The target is an XRE family transcriptional regulator, or possibly one domain of it. Its binding site spans a helical region and a set of strands with their adjoining loops. The binder is a 92-residue minibinder with three helices.

Target sequence: MLDTLSNRLAKRLNELRQGRGWSLEQLADQSGISRATLSRMENGDVSPTAETLGRLCAAYGLPISRLLMMVEDSFDPKVPFEKQPEWHDPETGFTRRSVSPPATGLSGEVLEGHLPPKTVITYDTPPQPGQEHHLIVLDGGLTLTVDGIDHTLSGGDCLRYHLSGPTRFETGSKRGARYLLVLI

Starting binder: SLTLEEEIKVAEIVNNELKQFLKDRLAYEFYIYKGDKDKEKKEELLKEFDEEFEKAKEEYRKEVGKGLGISFVSFLFKILNLYKRIKKKIIQ

The predicted pose of the binder on its target:
């Protein structure tokens, strides 16, 4: 059981080194970890300590959080419609579906949103700025306010931005909007 | 090689960095899925994450302090599973 998790980490560590084109000796020079210890870690023969993981992360230029997310890698390539989680806000009629749910092995996710006519949704400043958004209107009309600037979008339009402050989604009186939101 | 006490201190530094990263990620996921709604649920879920993280960290510290061969990697995967459970509750 724990051997399976340790084997996945060992495999990812080997893949990182191979992806850089480094020999074990070159990684030893970069990390300060002996070649023998690196070999044993990549074979799953020894479990890394907190110190050796920290040294490896420094050598690769990766935070430990990224390394761990790389190890937790199982996801189904197909996400059938009926398995896409959907949430409905009864107060506004807003519906959101997780079309491509987040996965450890993927950099992004995709949501589908549907706003009824005459709907305003506001979002406060995000807890962490800088996430990349690509919003594509599939149907209807949507006014999106980003960085204090209003953008009126219709079917086929795309708005791209880094999420750094409050946003506002608004639909007109006659039509709602359906959109995809790609988050990276 | 590090003493047992030094290994625990290094692990504590790594754990604090990891905790903050995952907590920030959970707050962002909540913001994306719920926006400004259910602020009480947001606080509840982040508190659950904090409490369970510290509990797992304390368990790891005790096991290392006893000289048991507990794997730091096993602790890290326990934390990833905690993160995934909380994230699932956000999406629902």
């Amino acid at each position: 059981m724990l051997d399976t998790l340790s084997n996945r980490l060992a495999k990812r560590l080997n893949e990182l080194r191979q992806g850089r084109g480094w020999s074990l000796e070159q990684l030893a020079d970069q990390s300060g970890i002996s070649r023998a210890t690196l070999s044993r870690m990549e074979n799953g023969d020894v479990s890394p300590t907190a110190e050796t993981l920290g040294r490896l992360c420094a050598a690769y230029g990766l935070p430990i959080s990224r390394l761990l997310m790389m190890v937790e890698d199982s996801f189904d390539p197909k996400v059938p419609f009926e398995k896409q989680p959907e949430w409905h806000d009864p107060e506004t009629g807003f519906t959101r579906r997780s079309v491509s749910p987040p996965a450890t092995g993927l950099s992004g996710e995709v949501l589908e949103g549907h706003l009824p006519p005459k709907t305003v949704i506001t979002y406060d400043t995000p807890p962490q700025p800088g996430q990349e958004h690509h919003l594509i209107v599939l149907d209807g009309g949507l006014t999106l306010t980003v960085d204090g600037i209003d953008h009126t979008l219709s079917g086929g339009d795309c708005l791209r931005y880094h999420l750094s402050g409050p946003t506002r989604f608004e639909t007109g009186s006659k039509r709602g909007a359906r959109y995809l939101l790609v988050l990276i | 090689s590090l003493t047992l006490e030094e290994e625990i201190k290094v692990a504590e530094i790594v754990n604090n960095e990891l905790k903050q990263f995952l907590k920030d990620r959970l707050a962002y996921e909540f913001y994306i899925y719920k926006g400004d709604k259910d602020k009480e649920k947001k606080e509840e879920l982040l508190k659950e994450f904090d409490e369970e993280f510290e509990k797992a960290k304390e368990e790891y510290r005790k096991e290392v302090g006893k000289g048991l061969g507990i794997s730091f990697v096993s602790f890290l995967f326990k934390i990833l599973n905690l993160y995934k459970r909380i994230k699932k509750k956000i999406i629902q």

All structures and outcomes here are computed, and none has been confirmed by experiment. Each mutant is compared with the parent sequence, meaning the best design so far. Residues belong to the binder unless marked as the target's.

I'm deciding whether to order the L2F, Y31Q mutant. Is it predicted to bind better or worse than the parent sequence?

Prediction: Neither; it is about the same, and the parent stays. In helix 1, Tyr31 lies against target Tyr123, Pro126, Pro127 and Leu163 and hydrogen-bonds to the backbone of target Asp124. Gln31 keeps only target Tyr123, while loop residue Phe2 touches target Glu51 as leucine does. The contacts don't explain why this loss is tolerated.

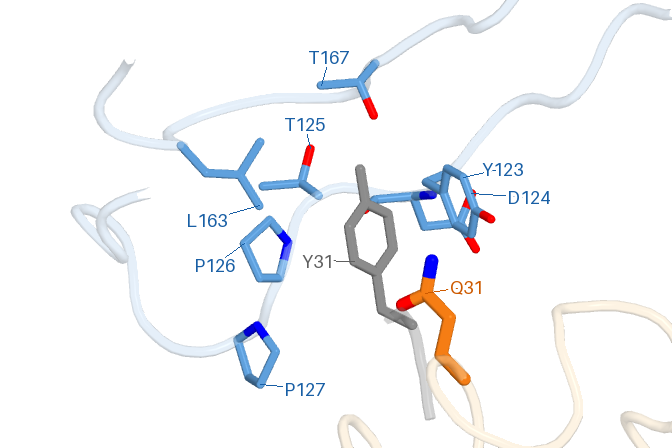
Y31Q near target Tyr123, Pro126 and Pro127, with the old side chain gray, the new one orange and target residues blue. The close-ups each come from a single predicted structure, whose polar contacts are dashed; only those that persist from model to model count as bonds in the text.

If we swap in D36I and L76V, does the modelled hold on the target change?

Prediction: Yes, it loses hold, so both swaps are dropped. In the parent, loop residue Asp36 hydrogen-bonds to the backbone of target Asp124, and Leu76 in helix 3 meets target Leu68. The mutant cannot be placed reliably on the target, so blaming the lost polar group or the shorter side chain would be guesswork.

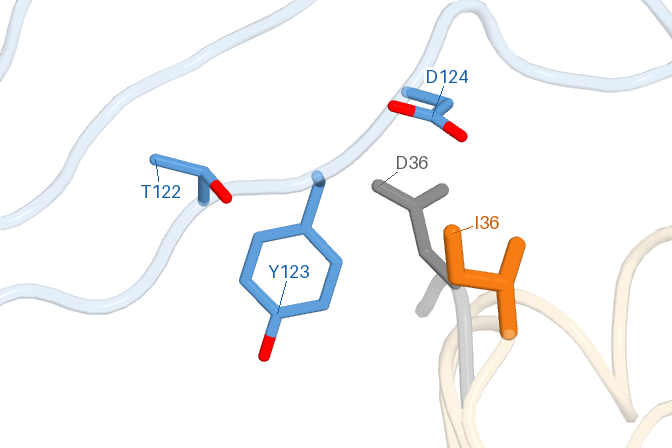
D36I beside target Thr122, Tyr123 and Asp124.

With K37Y and L80T, is the binder expected to become less sticky?

Prediction: No, stickier, and this mutant becomes the parent sequence. Loop residue 37 trades salt bridges with target Asp89 and Glu91 for packing against target Trp87 and a hydrogen bond to target Asp89. In helix 3, Thr80 only grazes target Leu68 and Glu72, where leucine packs. Helix 1 contacts also shift, leaving the source of the gain unclear.

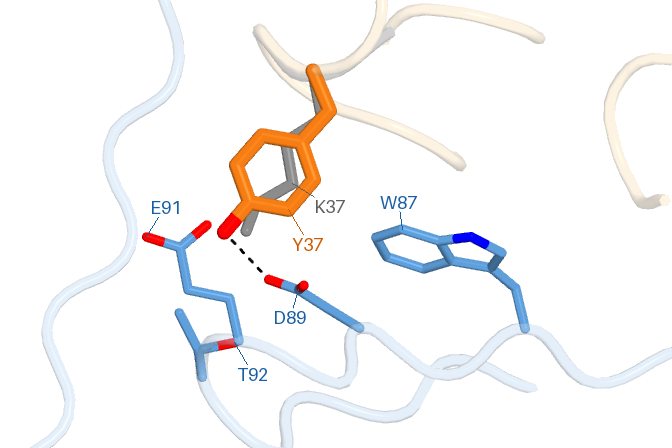
K37Y with target Trp87, Asp89 and Glu91.

Going by predicted binding, would I regret ordering K34R with D36N?

Prediction: No, binding improves, and both swaps carry forward. Arg34, ending helix 1, rests on target Trp87 just as lysine does. Asn36 keeps the bond to the backbone of target Asp124 and adds hydrogen bonds to that residue's side chain and to target Thr122. A neutral amide probably suits this spot because it donates hydrogen bonds without repelling the nearby acid.

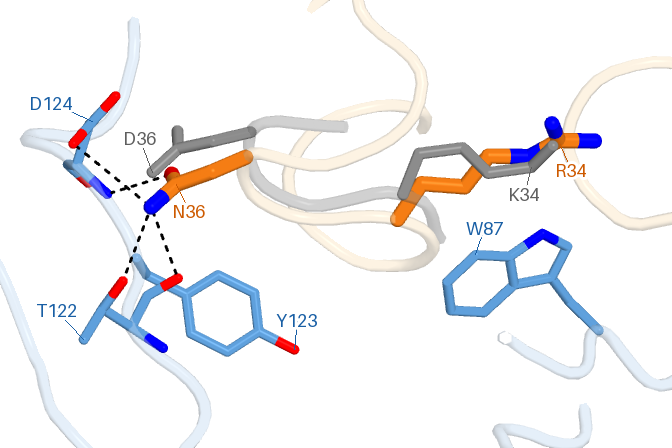
D36N and K34R with target Trp87, Thr122 and Asp124.

Should I expect the L2K, F21A mutant to bind better or worse than the parent sequence?

Prediction: Worse; binding drops, and the parent stays. Lys2 loses leucine's contact with target Glu51, despite their opposite charges. In helix 1, Phe21 sits against target Ser65 and Leu68, whereas Ala21 scarcely reaches that serine. Either loss of packing could be responsible.

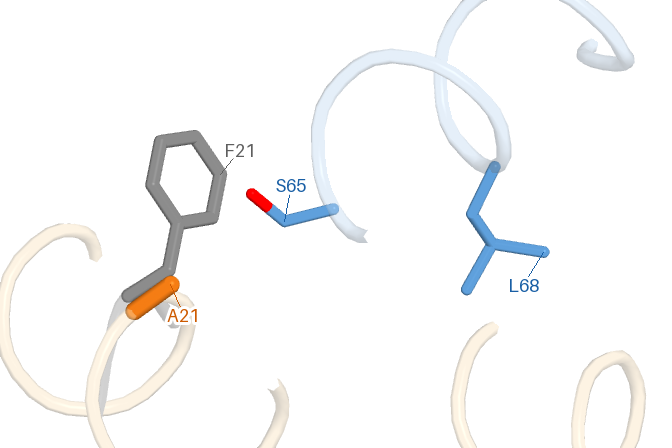
F21A beside target Ser65 and Leu68.

Do F21Q and Y37K change the binder's predicted grip?

Prediction: Yes, it holds on better, and both swaps are kept. Gln21 hydrogen-bonds to the backbone of target Ile64 and Ser65 and to the serine's side chain. These residues begin a target helix, where exposed backbone groups plausibly welcome an amide. Lys37 restores the salt bridges to target Asp89 and Glu91, replacing a tyrosine that by now makes little contact, so either swap may contribute.

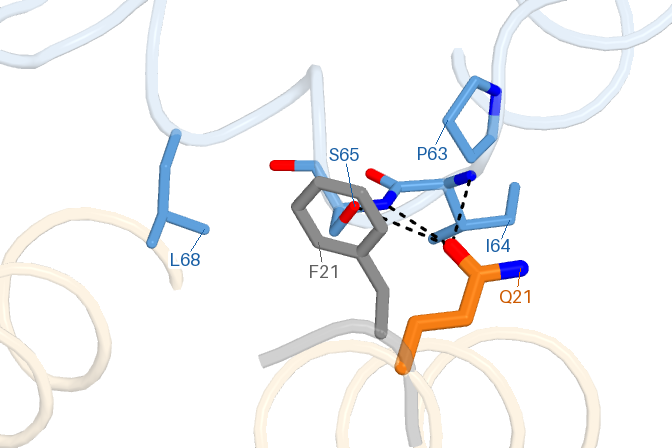
F21Q with target Pro63, Ile64 and Ser65.

Does the modelled binder become less sticky with G67D, L68V and T80L?

Prediction: No, it becomes stickier, giving a new parent sequence. In helix 3, Val68 finds target Thr49, where leucine has no lasting contact. Leu80 exchanges threonine's contact with target Glu72 for target Leu68 and Met69. Added nonpolar packing may explain the gain, since loop position 67 stays off the target before and after.

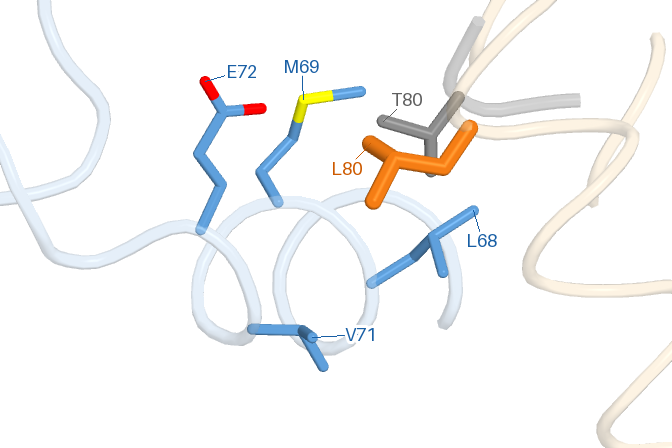
T80L among target Leu68, Met69 and Glu72.

Is Q21H with S74D an order I'd regret, in terms of computed binding?

Prediction: Probably; binding gets far worse, and neither swap is kept. His21 still touches target Ser65 but loses glutamine's hydrogen bonds, perhaps because a rigid ring cannot put its polar atoms in the same places. In helix 3, Asp74 gives up serine's faint contact with target Leu2.

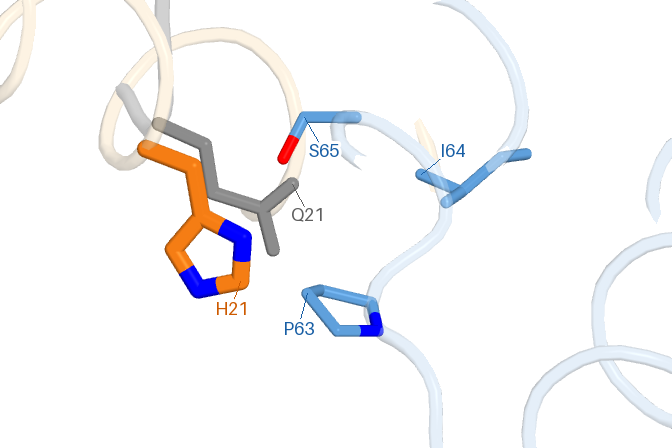
Q21H beside target Pro63, Ile64 and Ser65.

I'm considering the N36D, D67G mutant. Is its predicted binding better or worse than the parent's?

Prediction: Worse, so the parent stays. Asp36 retains the bond to the backbone of target Asp124, but loses asparagine's other hydrogen bonds and brings like charges together. Gly67, like Asp67, has no stable target partner, though neighboring Val68 loses target Thr49. This supports a preference for the amide at 36 without isolating it.

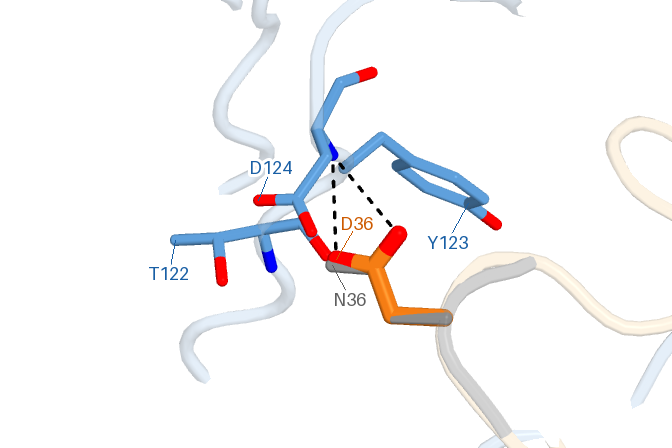
N36D with target Thr122, Tyr123 and Asp124.

If we swap in F72Y and S74M, is the binder expected to hold on any differently?

Prediction: Not really, and the parent is retained. In helix 3, Tyr72 covers target Thr49, Ala50 and Leu53 just as phenylalanine does, suggesting room for the hydroxyl. Met74 makes fuller contact with target Leu2 than serine does, with no evident benefit.

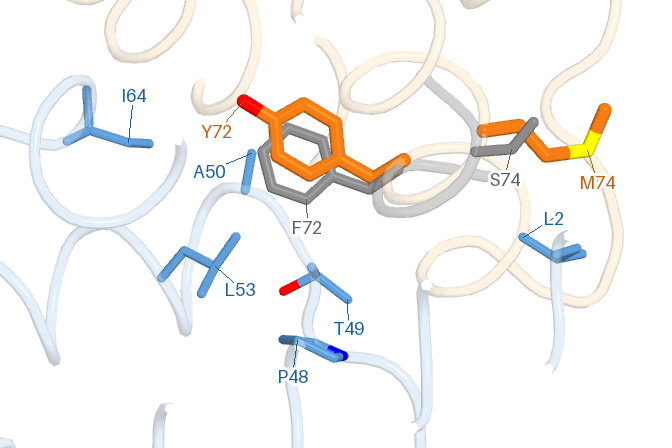
F72Y and S74M with target Leu2, Thr49, Ala50 and Leu53.

Would F72E and Y83R make the modelled binder less sticky?

Prediction: Yes, less sticky, and both are set aside. Glu72 gains a backbone hydrogen bond with target Pro48 but puts a charge against nonpolar target Ala50 and Leu53. Further along helix 3, Arg83 loses tyrosine's packing on target Met69 and only brushes target Leu68. These patches probably suit rings better than charges.

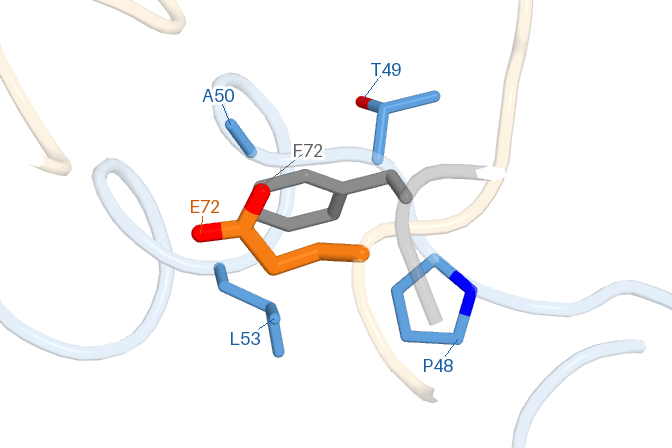
F72E near target Pro48, Ala50 and Leu53.

Would predicted binding make me regret ordering R25K, E29Y and E43K?

Prediction: Probably; binding gets worse, so the parent stands. In helix 1, Arg25 lies near the like charge of target Arg66, while Lys25 skims target Ser65 and Met69. Tyr29 reaches target Pro102, where glutamate has no consistent contact. Position 43 in helix 2 remains off the interface. These local changes don't explain the drop, although Val68 also loses target Thr49.

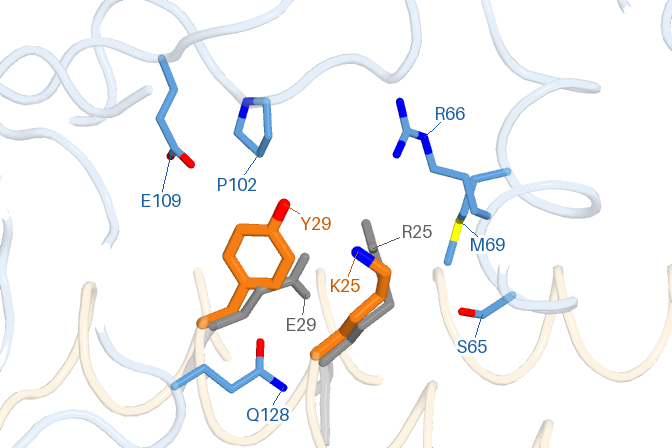
R25K and E29Y with target Ser65, Arg66, Met69 and Pro102.

Is the L2F, Q21F, F77M mutant expected to bind better or worse than the parent sequence?

Prediction: Far worse, and it is discarded. Phe21 touches target Ser65 and Met69 but cannot supply glutamine's hydrogen bonds. Phe2 still meets target Glu51, and Met77 in helix 3 still meets target Leu5, making position 21 the likeliest cause.

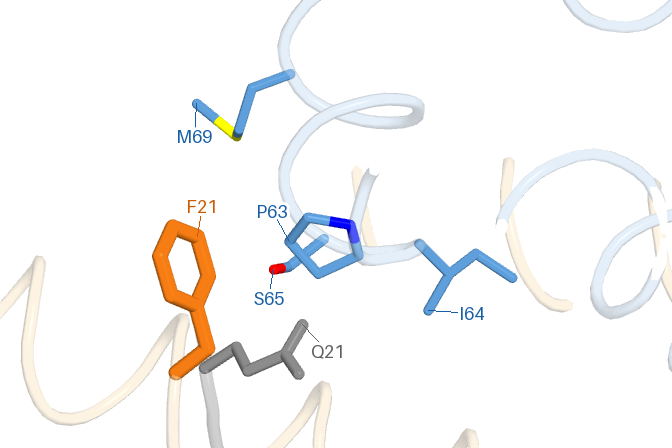
Q21F with target Pro63, Ile64, Ser65 and Met69.

With I13K, K41L and F77K swapped in, does the computed hold change?

Prediction: Not really; it is much as before, and the parent stays. Positions 13 in helix 1 and 41 in helix 2 make no lasting target contact in either form. Lys77 lies against target Leu5 as phenylalanine does, perhaps using the nonpolar stem of its side chain.

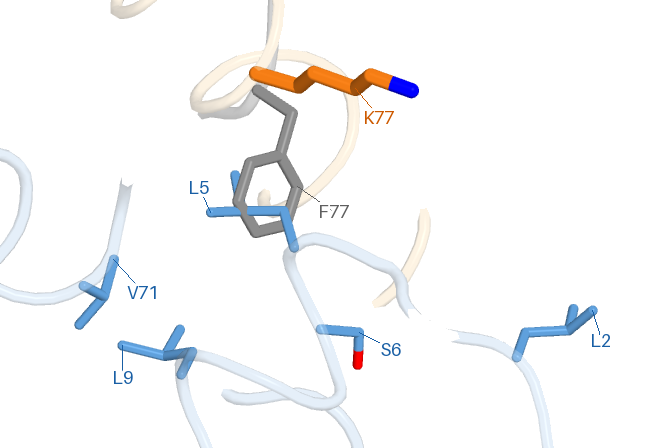
F77K near target Leu2, Leu5 and Leu9.

Are R25L, A27I and K78A predicted to make the binder less sticky?

Prediction: No, stickier, and the swaps are adopted. Leu25 removes a positive charge near target Arg66 and lightly touches target Ser65 and Met69. Also in helix 1, Ile27 settles against target Pro127, which alanine hardly reaches. Position 78 in helix 3 stays off the target. Reduced repulsion and fuller packing are both plausible causes.

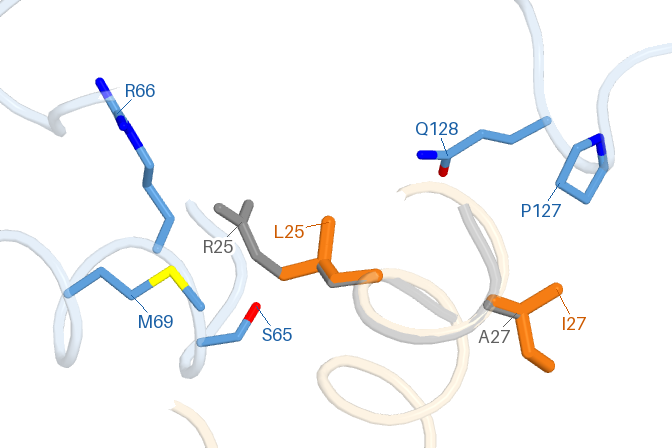
R25L and A27I with target Arg66, Met69 and Pro127.

Is Y31M with S74A something I'd regret ordering, judging by modelled binding?

Prediction: Probably; binding weakens, and the parent is kept. Met31 loses tyrosine's hydrogen bond to the backbone of target Asp124 and its packing on target Thr125, Pro127 and Leu163. Tyr28 also loses contacts, and Ala74 draws back from target Leu2. Since the earlier mutant containing Y31Q fares about as well as its parent, the cost of losing this ring may depend on the replacement and the surrounding sequence.

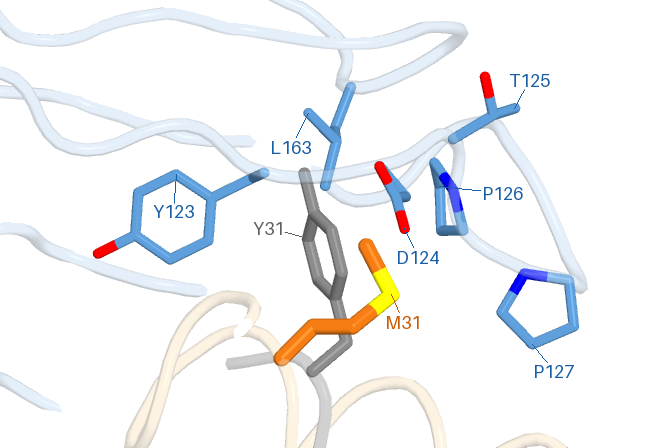
Y31M among target Tyr123, Asp124, Pro127 and Leu163.

The best design overall carries F21Q, R25L, A27I, K34R, D36N, G67D, L68V and K78A. It is predicted to bind far better than the starting binder, with a confidently modelled interface.

Final binder: SLTLEEEIKVAEIVNNELKQQLKDLLIYEFYIYRGNKDKEKKEELLKEFDEEFEKAKEEYRKEVGKDVGISFVSFLFAILNLYKRIKKKIIQ

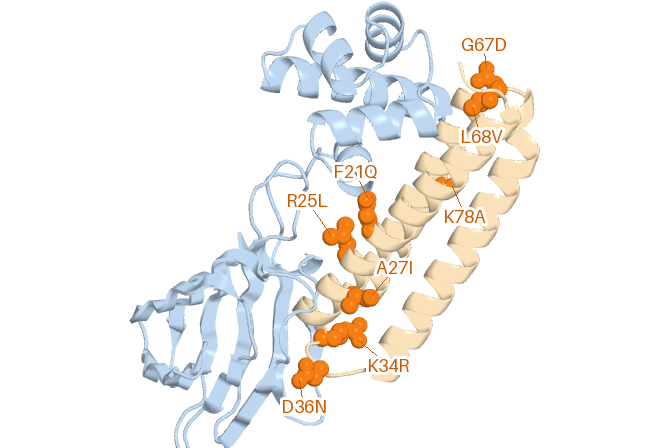
The final complex, with the target pale blue, the binder pale orange and side chains that differ from the start as orange spheres.

What does this target want from a binder? Every mutant combines swaps, so preferences at single positions are inferences. The predictions most consistently favor neutral amides that can bond to the target's backbone: Gln21 at target Ile64 and Ser65, and Asn36 at target Thr122 and Asp124.

Around these, the favored design uses nonpolar and aromatic packing. Ile27, Tyr28 and Tyr31 gather at target Pro127, Leu18 and Leu80 meet target Leu68, Val68 meets target Thr49, and Tyr83 meets target Met69. Position 72 accepts phenylalanine or tyrosine against target Ala50 and Leu53. Lys37 pairs with target Asp89 and Glu91, though tyrosine also appears there in an improved mutant, and position 25 is uncharged near target Arg66.

The predictions argue against alanine, histidine or phenylalanine in place of Gln21, aspartate or isoleucine at 36, and charges introduced together at 72 and 83. They also show that an added contact, such as that of Tyr29 or Met74, need not bring stronger predicted binding.